Minibinder variants against an Actinomycetes carrier domain-containing protein

The target was a carrier domain-containing protein from Actinomycetes, possibly a single domain of it.

Target sequence: MVDWPPAFESLIRQRSRLLGADTPLDPDRGLSDLGVDSLEVVELIVNLETEFDIELPPGLLRPEVFATPGTIWAAVRGLV

Its site was largely helical, with hydrophobic residues (Leu39, Val42, Ile45, Val46, Pro58, Leu61 and Pro63) alongside the acidic Asp37, Glu43 and Glu49.

The starting minibinder, 83 residues long: SPTEEKAFKMFIELLEVMVKDMKELIKYGLDTEENREFLRKSLGEILKLIAEYNETGDESKAEQFEEKMKEFKKKFKEILEAN

This is the structural model for those sequences.
Amino acid sequence: MVDWPPAFESLIRQRSRLLGADTPLDPDRGLSDLGVDSLEVVELIVNLETEFDIELPPGLLRPEVFATPGTIWAAVRGLV
Amino acid sequence: SPTEEKAFKMFIELLEVMVKDMKELIKYGLDTEENREFLRKSLGEILKLIAEYNETGDESKAEQFEEKMKEFKKKFKEILEAN
């Protein structure tokens, strides 16, 4: 079970147009399955950097890092 | 593989540029639907070139990537300068 801050969950839910408001955000669900398109991934990166006062290094700008909420959180958590 | 490594470097360059450009749109209050759609369309076109290069090793796709990146940067600069 992944325990991330409410701020992180809000940023993901904001972009997840295929996720029902009452459906728990599964840390293993693919972002594409949540309805998050490529530009929205770019926007998510911008929002994460601002929210957590971080700068994602190039080594973390990989498709597999942005595959699911869980993999994104693991990367962000390591930088805060 | 050398092809996959080059495709990955192209992908990193694209993402860095797109993140930077999105931040600039937000900073200047220019993140309009029209400008976001320009970024979305450009992103999709360039990602397609990267994927095709990664699948085939076709160097003409890498050349098209470079041309599209230059074209995108030029058009984005024009958007900022018009405002």

All structures and binding outcomes here came from computation, not measurement. Each variant was built on and compared with the working design, meaning the best one so far. Mutations were always in the binder.

1. Tyrosine in place of Arg40, in helix 2, was predicted to diminish binding sharply. The arginine had formed a salt bridge with target Asp37 and rested against target Leu39. Tyrosine offered bulk without positive charge, so losing the bridge was a likely cause, though no reliable bound structure emerged to check this.

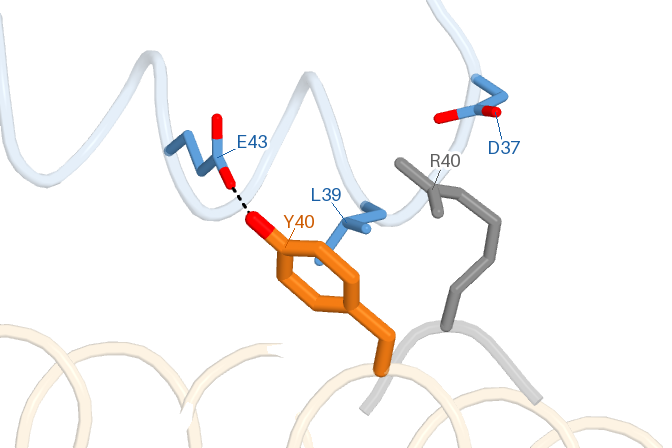
Tyrosine in place of Arg40 near target Asp37, Leu39 and Glu43, with the old side chain gray, the new one orange and target residues blue. Only one of the repeated predictions is pictured each time, with dashes for its possible hydrogen bonds; the text counts only contacts that most of the models share.

2. Isoleucine in place of Arg40 also diminished predicted binding severely. The binder could not be placed with confidence. A hydrophobic side chain might have suited target Leu39, but it had nothing to offer the carboxylate of target Asp37.

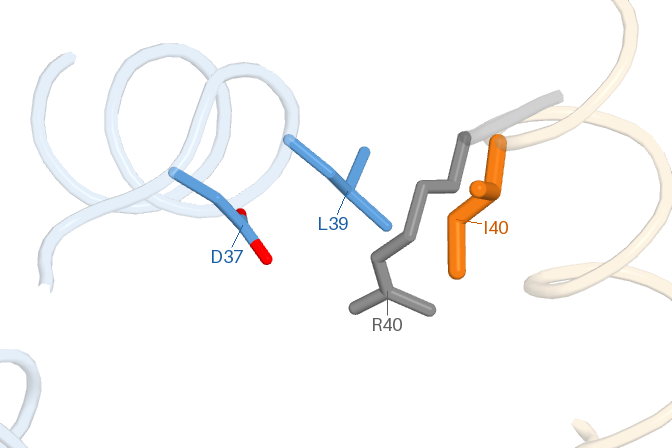
Isoleucine in place of Arg40, with target Asp37 and Leu39.

3. With valine in place of Arg40, binding was again predicted to diminish greatly. This complex was also uncertain. Three uncharged side chains of different sizes had now fared alike, suggesting that arginine's charge and reach both mattered.

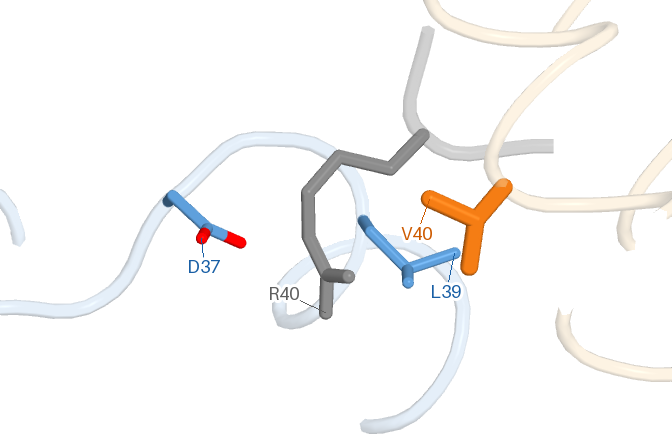
Valine in place of Arg40, beside target Asp37 and Leu39.

4. Leucine in place of Ile12, tyrosine in place of Met22 and asparagine in place of both Arg40 and Leu43 were together predicted to diminish binding heavily. On the target, Ile12 had touched Pro58 and Leu61, Met22 had met Leu39, Glu43 and Val46, and Leu43 had covered Ser38 and Leu39. With the Arg40 charge also gone and no dependable structure, no single mutation could be blamed.

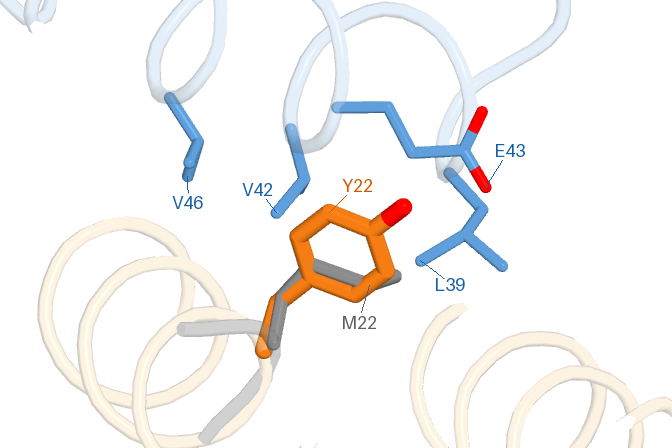
Tyrosine in place of Met22, with target Leu39, Val42, Glu43 and Val46.

5. A variant with methionine in place of Asp21, serine in place of Met22, proline in place of Ile26 and glutamate in place of Ser42 was predicted to diminish binding drastically. Of these, only Met22 had made substantial target contact. Proline lacks a backbone amide hydrogen and may have disrupted helix 1, but the modelled complex was too uncertain to tell.

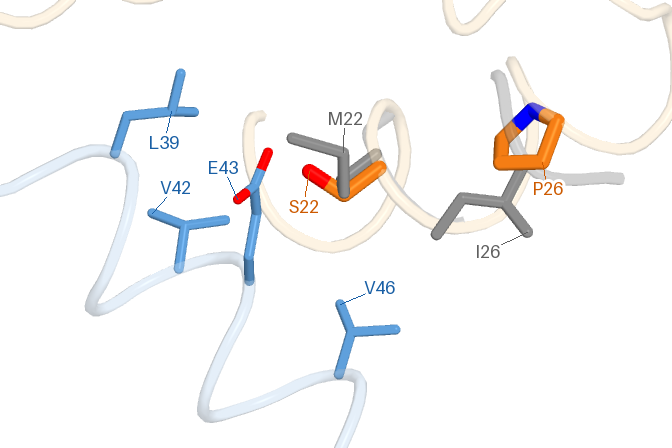
Serine in place of Met22 and proline in place of Ile26, near target Leu39, Val42, Glu43 and Val46.

6. Arginine in place of Phe11, in helix 1, left predicted binding essentially unchanged. The ring had lain against target Arg62 and Pro63, whereas arginine kept only Pro63. Binder Glu16 gained contact with target Pro58, perhaps compensating. The mutation was not kept.

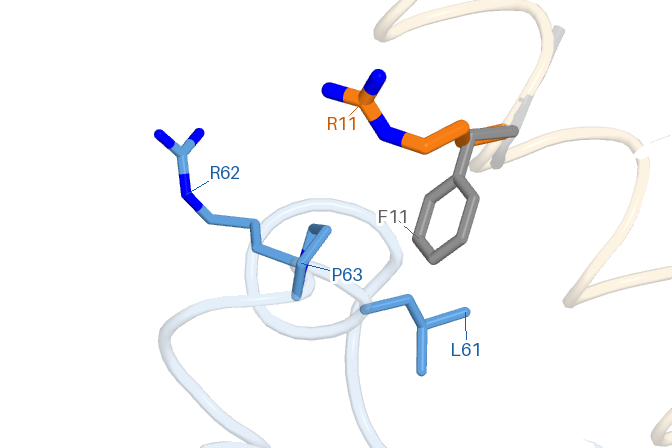
Arginine in place of Phe11, with target Leu61, Arg62 and Pro63.

7. Glutamate in place of Phe11, isoleucine in place of Val19, phenylalanine in place of Leu43 and valine in place of Leu47 were predicted to diminish binding. Glu11 only grazed target Pro63, Ile19 traded target Val46 for Leu61, and Phe43 traded target Leu39 for Val42. Val47 made no lasting contact, and binder Ile12 lost target Leu61. The losses apparently outweighed the new packing.

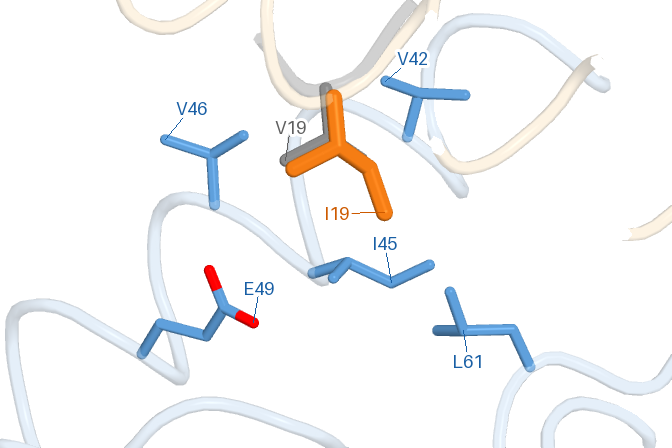
Isoleucine in place of Val19, among target Ile45, Val46 and Leu61.

8. Tryptophan in place of Glu16, paired with asparagine in place of Arg36, diminished predicted binding steeply. Despite its size, Trp16 merely brushed target Leu61. Arg36, in helix 2, had formed a salt bridge with target Glu43 while sitting near the like-charged target Arg15. Asparagine removed both interactions, and the bridge may have been worth more than the relief from repulsion, although the tryptophan could also have contributed.

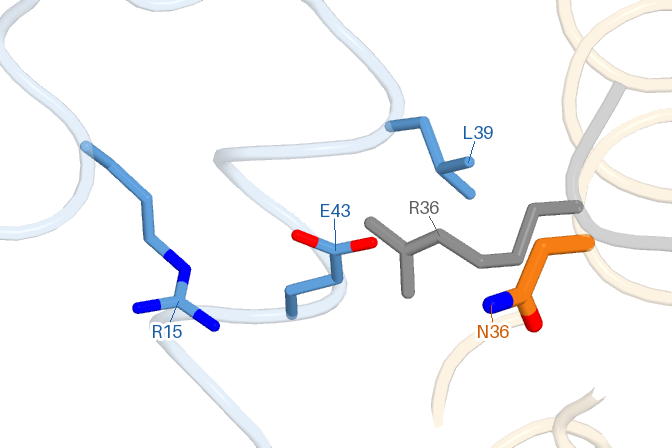
Asparagine in place of Arg36, with target Arg15, Leu39 and Glu43.

9. Valine in place of Glu16 and arginine in place of Lys23, both in helix 1, were predicted to diminish binding. Val16 packed against target Pro58, which binder Ile12 gave up. Arg23 preserved lysine's contact with target Val46 and its salt bridge to target Glu49, and added a bridge to target Glu55. These mostly favorable-looking contacts did not explain the result.

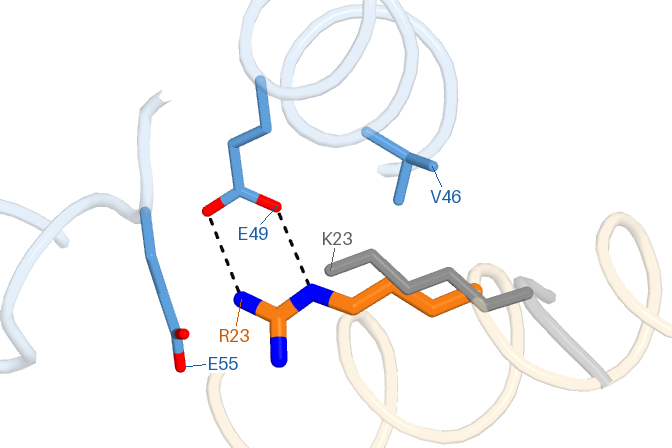
Arginine in place of Lys23, with target Val46, Glu49 and Glu55.

10. Methionine in place of Leu15, in helix 1, was predicted to boost binding. Leucine had engaged only target Leu61, while methionine reached target Val42 as well. Its longer, unbranched side chain probably spanned this hydrophobic patch more easily. This variant became the working design.

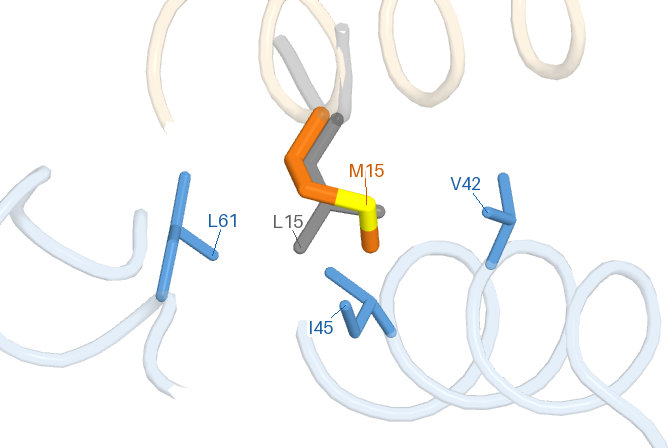
Methionine in place of Leu15, among target Val42, Ile45 and Leu61.

11. Phenylalanine in place of the new Met15 made little difference to predicted binding. The ring held target Val42 but lost target Leu61. Since methionine and phenylalanine both reached Val42 and leucine had not, that may have been the more valuable contact. Met15 stayed.

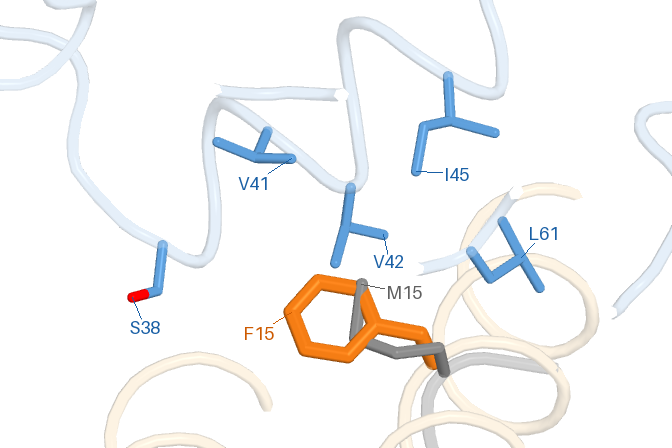
Phenylalanine in place of Met15, near target Val42, Ile45 and Leu61.

12. With tyrosine in place of Phe11 and histidine in place of Arg40, binding was predicted to diminish. Tyr11 retained target Pro63 but not Arg62. His40 touched target Leu39 and hydrogen-bonded to target Glu43, yet the Asp37 salt bridge vanished, as did packing between the binder's own Leu39 and target Leu39. The hydrogen bond seemed insufficient compensation.

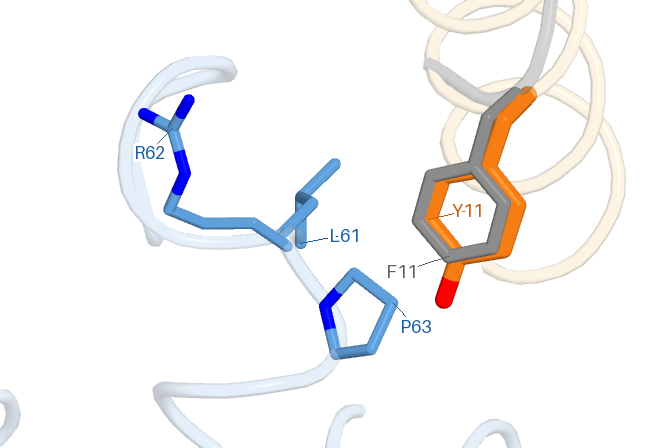
Tyrosine in place of Phe11, beside target Leu61, Arg62 and Pro63.

13. Tryptophan in place of Ile26 and glycine in place of Leu43 were predicted to diminish binding by a wide margin. Trp26 lost isoleucine's faint contact with target Val46, and Gly43 had no side chain to cover target Ser38 and Leu39. Glycine's flexibility may also have loosened helix 2, which carried both interface arginines.

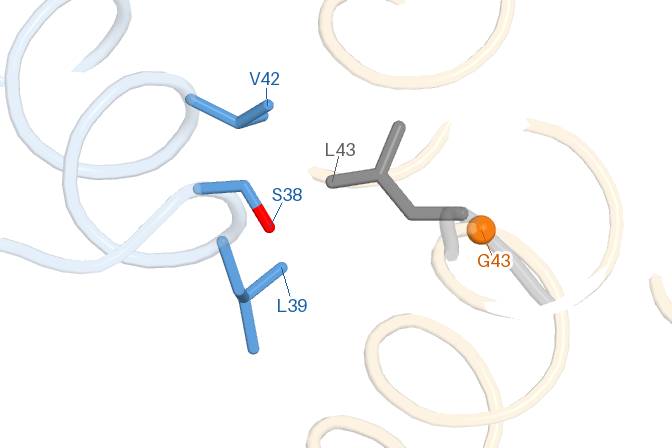
Glycine in place of Leu43, with target Ser38, Leu39 and Val42.

14. Combining glycine in place of both Phe11 and Lys23, valine in place of Ile26 and asparagine in place of Arg40 diminished predicted binding. Gly11 left the interface, and the salt bridges to target Glu49 and Asp37 disappeared. Asn40 still touched target Leu39, while Val26 remained marginal. Removing two positive charges opposite an acidic surface plausibly contributed to the decline.

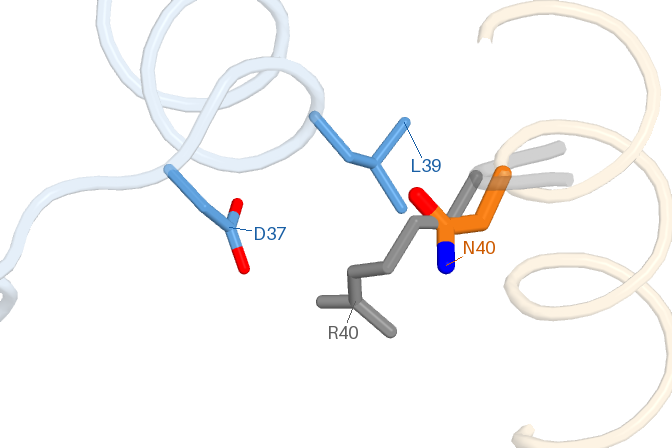
Asparagine in place of Arg40, near target Asp37 and Leu39.

15. Serine in place of Met22 and tyrosine in place of Asp31 were predicted to boost binding. Ser22 gave up methionine's packing and only skimmed target Val42 and Val46. In the loop, where Asp31 had made no lasting contact, Tyr31 lay against target Glu43 and hydrogen-bonded to it. Serine may have made room for the ring, and shedding a negative charge may have suited the acidic site, but neither mutation was tested alone. Both entered the working design.

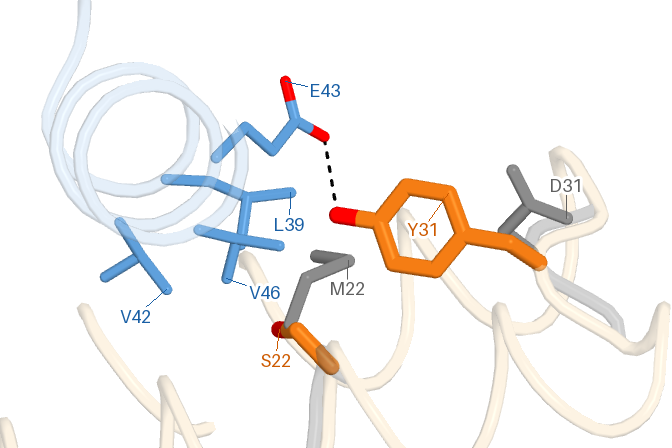
Serine in place of Met22 and tyrosine in place of Asp31, with target Leu39, Val42, Glu43 and Val46.

16. Alanine in place of both Phe8 and Ile26, glutamine in place of Glu16 and methionine in place of Leu47 together boosted predicted binding. Gln16 settled against target Leu61 and Met47 against target Ser38, where their predecessors had hardly reached. Neither alanine held a target contact, so Phe8's packing against target Arg62 was lost. The closer fit elsewhere presumably outweighed this, and all four mutations were kept.

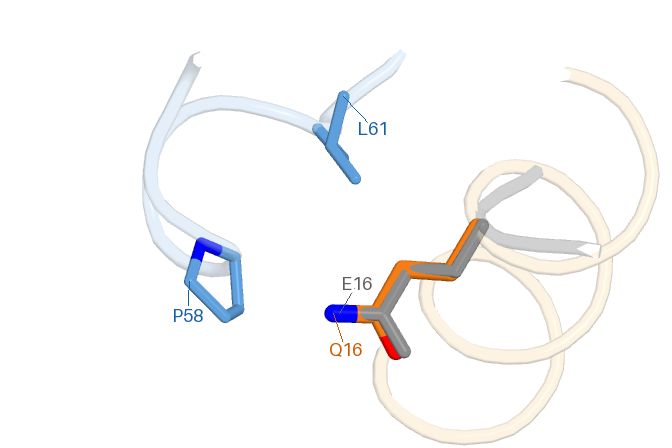
Glutamine in place of Glu16, with target Pro58 and Leu61.

That last variant was the best overall, with predicted binding far better than the start's. It carried Ala8, Met15, Gln16, Ser22, Ala26, Tyr31 and Met47 as its changes, and its interface was modelled with confidence.

Final sequence: SPTEEKAAKMFIELMQVMVKDSKELAKYGLYTEENREFLRKSLGEIMKLIAEYNETGDESKAEQFEEKMKEFKKKFKEILEAN

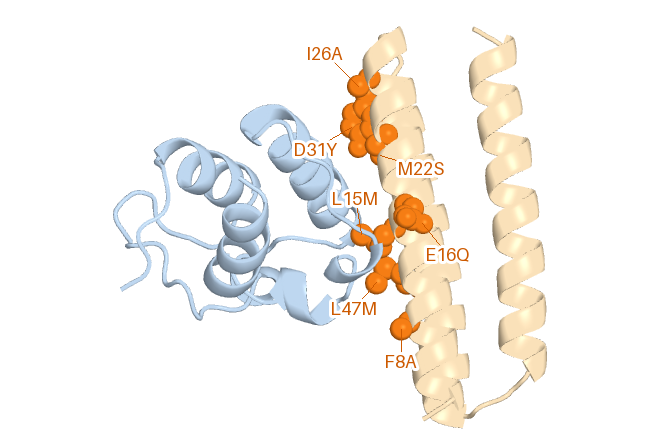
The whole final complex, with the target pale blue, the binder pale orange and side chains that differ from the start as orange spheres.

Overall, the predictions favored a hydrophobic face on helix 1. Binder Phe11 and Ile12 covered the target's Pro58 to Pro63 region, Met18 met target Val42, and Val19 met target Ile45. Position 15 did best with a side chain able to reach target Val42, either methionine or phenylalanine, while position 11 tolerated arginine. On helix 2, binder Leu39, Leu43 and Met47 supplied nonpolar cover for target Ser38 and Leu39.

They also favored a partner for each of the site's acids: binder Arg40 for Asp37, Arg36 and Tyr31 for Glu43, and Lys23 for Glu49. Tyr31, Gln16, Met47 and the small residues at 8, 22 and 26 were supported only in combination. The clearest thing to avoid was an uncharged residue at position 40. Variants with several mutations also argued, less directly, against removing Arg36 or putting glycine or proline into the interface helices.